# A minibinder meets an AraC-like protein

Our target was an AraC-like DNA-binding protein from Gammaproteobacteria: MALSLPLPHDPRLQQIGDSLQVHLDDPRTLMDWSRCLGASEKTLSRLFQRETGLTFRAWRQRLRLLSALTLLEQGDSVTAVALGCGYDSPSAFISVFRQQFGTTPGNFFMY

Our starting point was this 71-residue minibinder: MKEELKEAIKKAIKEYREVASSPDSKKIIEALEKLLKKVESSPYISKSTLEFYYKEFRVLTILLRYELRKQ

A model of the two together, with the target as the first chain:
């Protein structure tokens, strides 16, 4: 399983990505971002898919999951990681993690 | 720093290649090699892009260590 995050080239999309890297739990939709950036949501959506191959929602989910791995590895609790990465609950996070990695976070980082 | 990341990736590839025997672990080493090429081929890397590359490096080493435990 190789997880990489394709990075966009458009400066407005880069601004979204940079902000999410600092504020992983930011709940803003692409529509919210379009208002902040003064661009149409259709334009940003099309650019996200063209430049990354992913929708904004899928891109954000991947960023959050990759970031969660690094936080778990440095010792943060599953609860703190789940909430800090914008998941509704620890159980929601565990479900996504298991779907992606085939095991639970606890079992993944055992040993 | 771009140079610090490059050296860390090179060191990881060298060390892990000696012990990686499964197809999954070898695929992750290939991903590390691709990341190294991205870092090496870019004459300018913004600070934010470099931070994304550091995250990818950390994730790949996390995944690799997990695969090596299964060997």
């Amino acid at each position: 399983m190789a997880l990489s995050l394709p990075l966009p080239h458009d400066p407005r999309l880069q601004q979204i990505g940079d902000s999410l890297q600092v504020h992983l739990d930011d709940p803003r939709t692409l529509m919210d971002w379009s208002r902040c950036l003064g661009a149409s949501e259709k334009t940003l959506s099309r650019l996200f898919q063209r430049e990354t191959g992913l929708t904004f929602r899928a891109w954000r989910q991947r960023l959050r999951l990759l970031s969660a791995l690094t936080l778990l590895e440095q010792g943060d609790s599953v609860t703190a990681v789940a909430l800090g990465c914008g998941y509704d609950s620890p159980s929601a996070f565990i479900s996504v993690f298991r779907q992606q990695f085939g095991t639970t976070p606890g079992n993944f980082f055992m040993y | 720093m771009k140079e610090e990341l490059k050296e860390a990736i090179k060191k990881a590839i060298k060390e892990y290649r000696e012990v990686a025997s499964s197809p999954d672990s070898k695929k992750i080493i290939e991903a590390l090699e691709k990341l190294l090429k991205k870092v090496e081929s870019s004459p300018y890397i913004s600070k934010s892009t470099l931070e994304f590359y550091y995250k990818e490096f950390r994730v790949l080493t996390i995944l690799l260590r997990y695969e090596l435990r299964k060997q």

Consider the site first. The binder's third helix lay across a hydrophobic stretch of the target, from Leu7 and Trp59 past Leu66 to Phe108, bordered by polar Gln21 and Glu73. Nothing here was measured; all structures and binding effects were computational predictions. Each mutant was built on the running best, and its edits were carried forward only if predicted binding improved.

## Along the third helix

We began with Y53F and I62V. Binder Tyr53 had grazed target Leu7, while Ile62 nestled among target Leu69, Thr70, Glu73, Phe108 and Phe109. Versus the running best, this mutant was predicted to bind more weakly. Phe53 still grazed Leu7, but Val62 lost Leu69 and Thr70, suggesting that valine underfilled the patch.

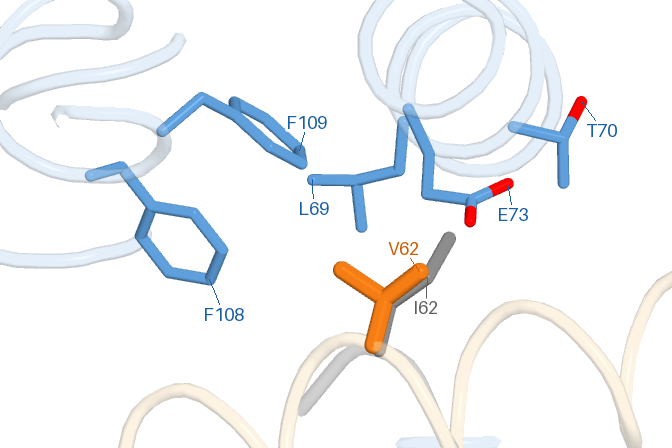
I62V beside target Leu69, Thr70 and Phe109, with the old side chain gray, the new orange and the target blue. Only one of the repeated predictions is pictured each time, with dashes for its possible hydrogen bonds; the text goes by what most predictions agree on, which may be fewer bonds.

Next came S46D and K55R. Binder Ser46, in a loop, had no lasting contact; Lys55 lay against target Gln21 and Leu63 and hydrogen-bonded to Ser67. Predicted affinity was about unchanged. Asp46 stayed unengaged, and Arg55 kept lysine's partners while adding a hydrogen bond to Gln21, apparently doing much the same job.

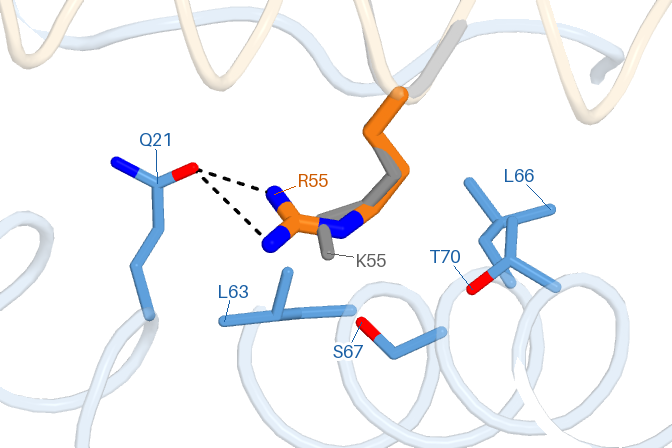
K55R near target Gln21, Leu63 and Ser67.

Then came I28L and F52L. Binder Ile28, on the second helix, had brushed target Met1; Phe52 sat among target Leu5, Leu7, Gly17, Gln21 and Trp59. The computed binding call was essentially no change. Leu52 gave up Gly17 and Trp59, while Leu28 reached target Ala2 and neighbors of Leu52 closed on Leu7, perhaps compensating.

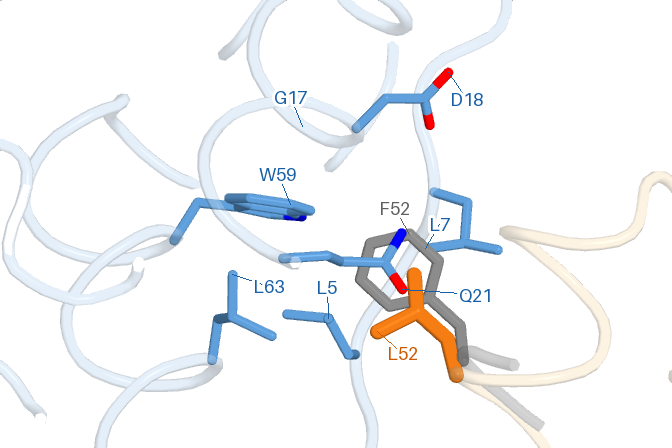
F52L among target Leu5, Leu7, Gln21 and Trp59.

T49Y and E51A replaced residues that had skimmed target Leu7 and Gln21, respectively. This mutant was expected to bind about as well as the running best. Tyr49 met target Leu7, Pro8 and Gln14 and hydrogen-bonded to Pro8's backbone; Ala51 remained marginal. Packing lost at binder Lys55 and Ile62 may have offset those additions.

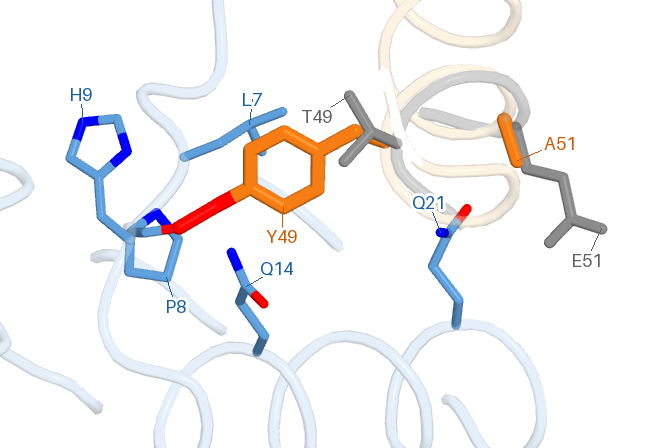
T49Y and E51A near target Leu7, Pro8, Gln14 and Gln21.

## The helix center and the aromatic patch

Now take R58T and I62R. Binder Arg58 had a salt bridge to target Glu73 and hydrogen bonds to Gln74 and Thr70's backbone; Ile62 filled the patch by target Phe109. Predicted affinity fell sharply. Thr58 touched Thr70 and Glu73 without those bonds, and Arg62 took over the salt bridge but lost target Leu69 and Thr70. Both the missing bonds and a charge beside aromatic rings plausibly hurt.

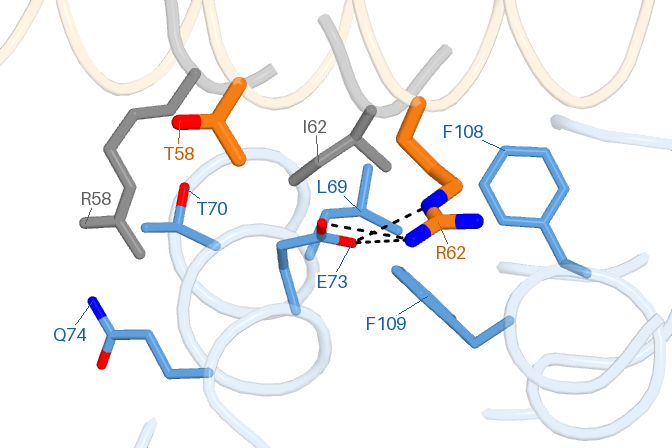
I62R and R58T near target Thr70, Glu73 and Phe109.

V59M and R69I followed. Binder Val59 had touched target Leu66; Arg69 touched target Tyr111 and hydrogen-bonded to the Phe108 and Met110 backbones. The modelled call was a draw. Met59 also reached target Leu3 and Leu69, while Ile69 kept only Tyr111. Added packing may have balanced lost hydrogen bonds.

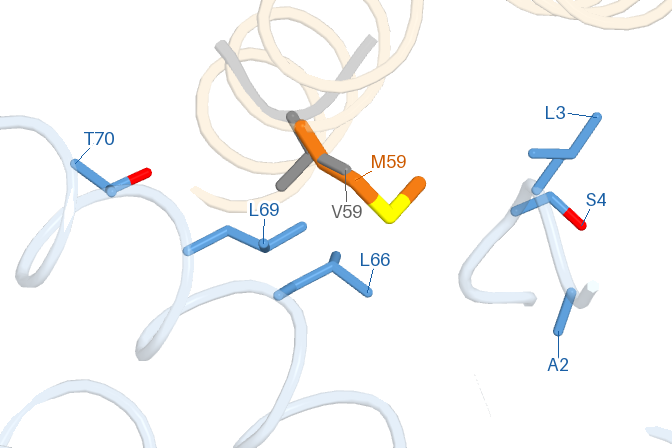
V59M near target Leu3, Leu66 and Leu69.

R65L and Y66K replaced an arginine paired with target Glu73 and a tyrosine resting on target Phe108. The mutant was predicted to be the weaker binder. Leu65 disengaged, and although Lys66 kept Phe108 and bonded to its backbone, binder Arg69 lost its backbone partners. The missing salt bridge was one likely cost.

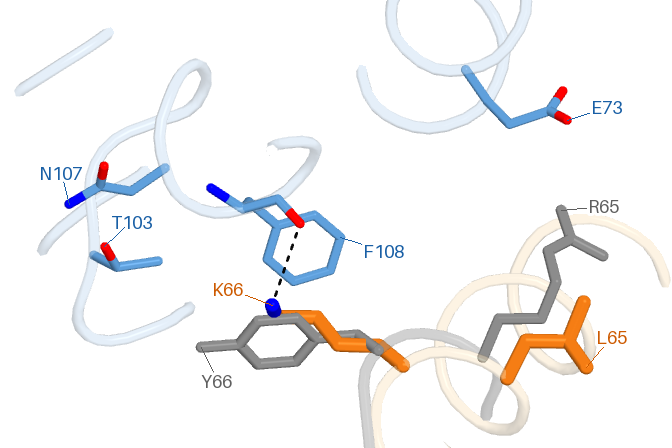
Y66K and R65L near target Glu73 and Phe108.

V59K and Y66W changed the residues facing target Leu66 and Phe108. Computed affinity dropped steeply. The mutant could not be placed reliably, so there were no contacts to interpret. Burying lysine among leucines was a plausible cause, though tryptophan's bulk could have contributed.

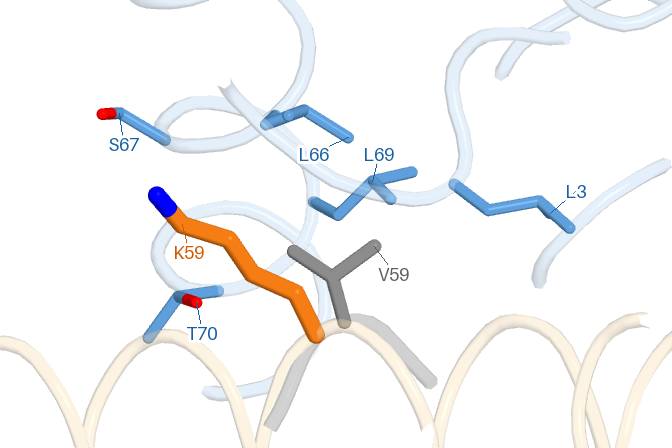
V59K near target Leu3, Leu66 and Leu69.

## The target's amino terminus

Next were K27E, on the second helix, and E67V, on the third. Neither old residue had a persistent target contact. The predicted binding call was a gain, and this mutant replaced the start as the running best. Glu27 hydrogen-bonded to target Met1's backbone and touched Ala2, while Val67 met Met1. Together they seemed to extend the interface over the target's tail.

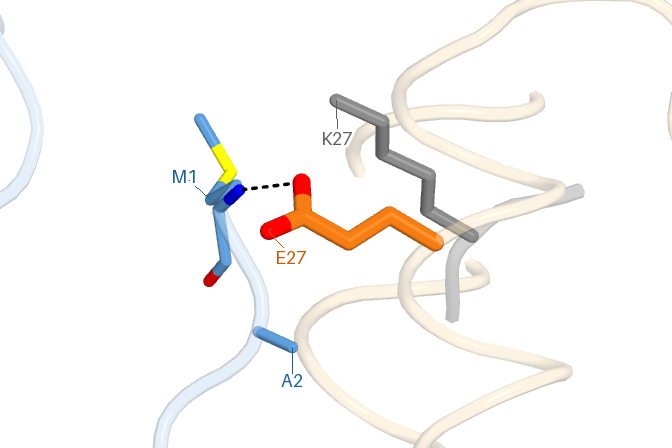
K27E beside target Met1 and Ala2.

E27R and E51T then changed that Met1-bound glutamate and the one skimming target Gln21. Versus the new running best, weaker binding was predicted. Arg27 let go, binder Ile28 lost target Ala2, and Thr51 stayed marginal. Like the original lysine, arginine perhaps suited a positively charged amino terminus poorly.

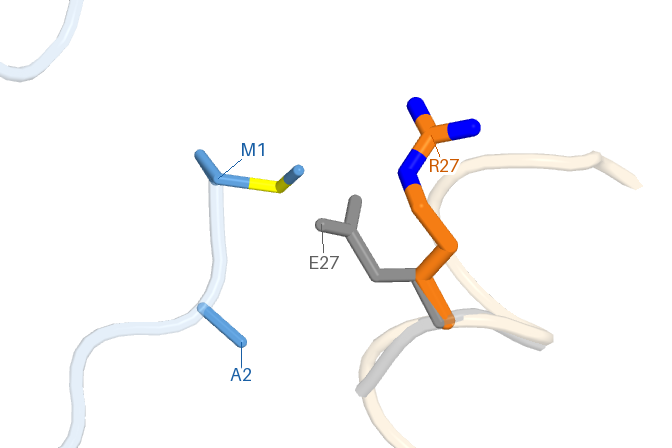
E27R beside target Met1 and Ala2.

## Around target Leu5 and Gln21

F52H and Y53F altered the ring beside target Trp59 and its neighbor, now against target Leu7. Predicted affinity diminished. His52 hydrogen-bonded to target Gln21 and kept Leu7, but lost Leu5, Gly17, Trp59 and Leu63; Phe53 loosened from Leu7. Since leucine had been tolerated at 52, polarity was a likely problem, although Y53F had now appeared in two mutants predicted to be weaker.

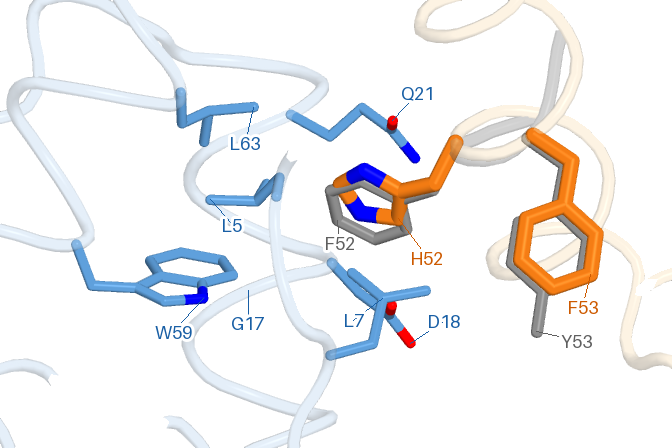
F52H and Y53F near target Leu7, Gln21 and Trp59.

Consider K55M and E56D. Binder Lys55 had touched target Gln21, Leu63, Leu66 and Ser67, and Glu56 touched target Ser4. The computed call was no real change. Met55 lay against target Leu5, Leu63 and Leu66, while Asp56 kept Ser4 and bonded to Leu5's backbone. These contacts may have made up for lysine's hydrogen bond to Ser67.

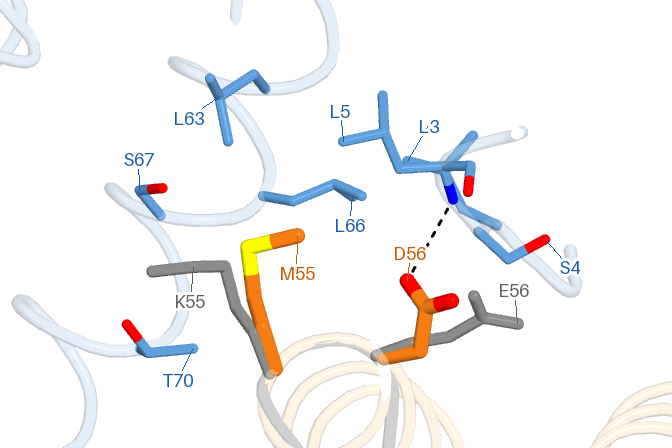
K55M and E56D near target Ser4, Leu5 and Leu66.

## The tail and the surface beside it

E27W and R65K replaced the partners of target Met1 and Glu73. This mutant was expected to bind less well than the running best. Trp27 touched Met1 without the hydrogen bond or the contact with target Ala2, and Lys65 failed to hold Glu73. Either loss could have mattered; positive charge alone seemed insufficient at 65.

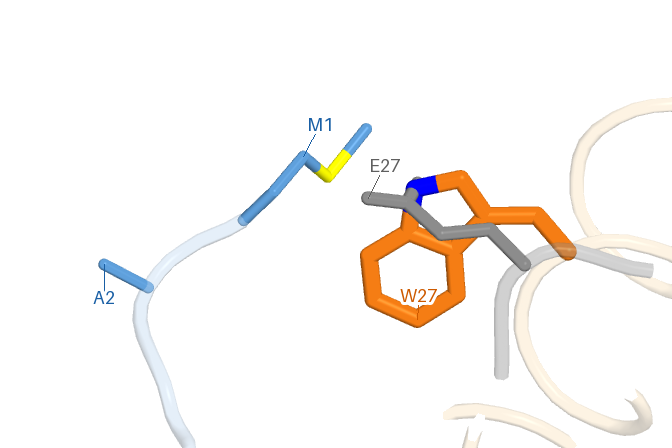
E27W beside target Met1 and Ala2.

Then came V59G and L63I. Binder Val59 had contacted target Leu66 and Leu69; binder Leu63 contacted target Met1, Ala2, Phe101 and Phe108. Predicted affinity improved, and both edits were carried forward. Gly59 scarcely reached its leucines, Ile63 settled against target Met1, Leu3, Leu69 and Phe101, and binder Ser48 gained hydrogen bonds to target Gln21. Glycine usually destabilizes helices, but here the pair may have let the helix seat better.

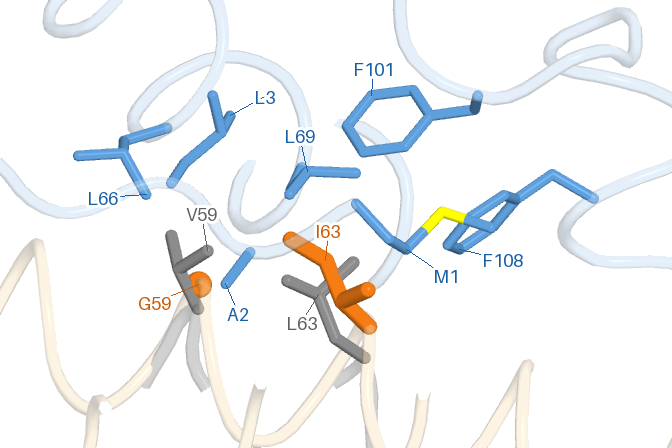
L63I and V59G near target Leu3, Leu66, Leu69 and Phe101.

K55I and L60N followed. Binder Lys55 had engaged target Leu63, Leu66 and Ser67, while Leu60 covered target Ala2 and Leu3. The predicted call was a large loss, and no dependable bound arrangement emerged. With arginine and methionine tolerated at 55, polar asparagine at a hydrophobic contact seemed the likelier cause, though branched isoleucine could not be excluded.

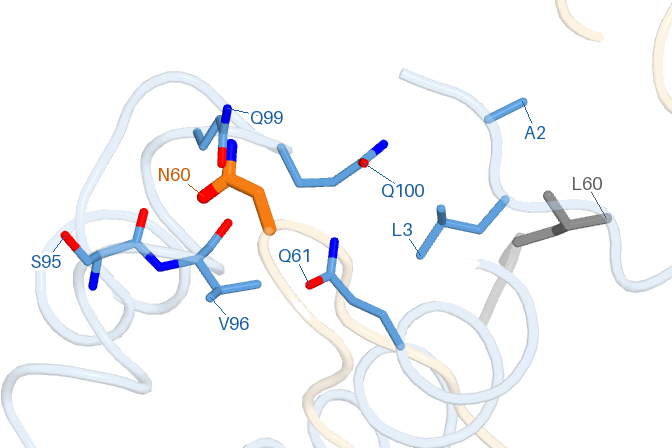
L60N, overlaid on the earlier design's pose, near target Ala2 and Leu3.

R17K and I28V changed an unengaged residue on the first helix and one touching target Ala2. The mutant was predicted to match the running best, roughly. Lys17 stayed unengaged and Val28 kept Ala2, so both edits were probably too conservative to matter.

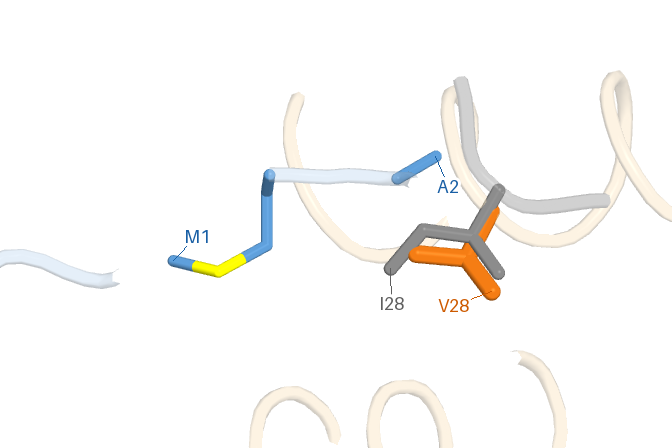
I28V beside target Met1 and Ala2.

## The whole interface

The best design carried K27E, V59G, L63I and E67V, had a confidently modelled interface and was predicted to bind better than the start: MKEELKEAIKKAIKEYREVASSPDSKEIIEALEKLLKKVESSPYISKSTLEFYYKEFRGLTIILRYVLRKQ

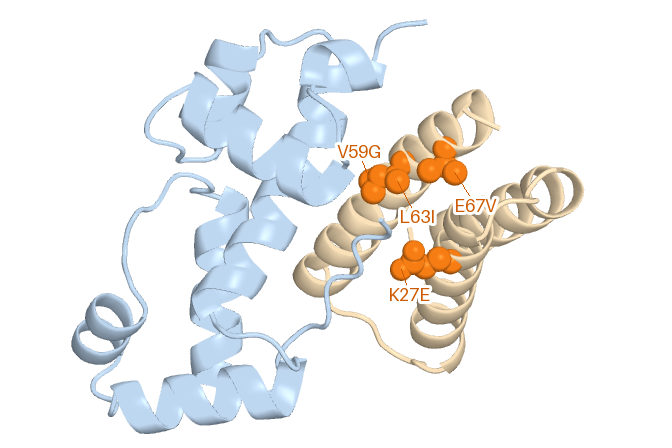
The final complex, with the target pale blue, the binder pale orange and side chains that differ from the start as orange spheres.

So what did this target want? Edits came in pairs, so individual roles remained inferences. The predictions favored hydrophobic binder residues along the third helix: Phe or Leu at 52, Leu60, Ile62, Ile63 alongside Gly59, and Tyr66. At the edges, they favored Arg65 facing target Glu73, Ser48 bonding to target Asp18 and Gln21, and Glu27 with Val67 against the target's tail. Binder position 55 accepted long, flexible side chains, charged or not.

The predictions disfavored mutants that put positive charge at binder positions 59 or 62, made 52 or 60 polar, shortened Ile62, or gave up Glu27 or Arg65.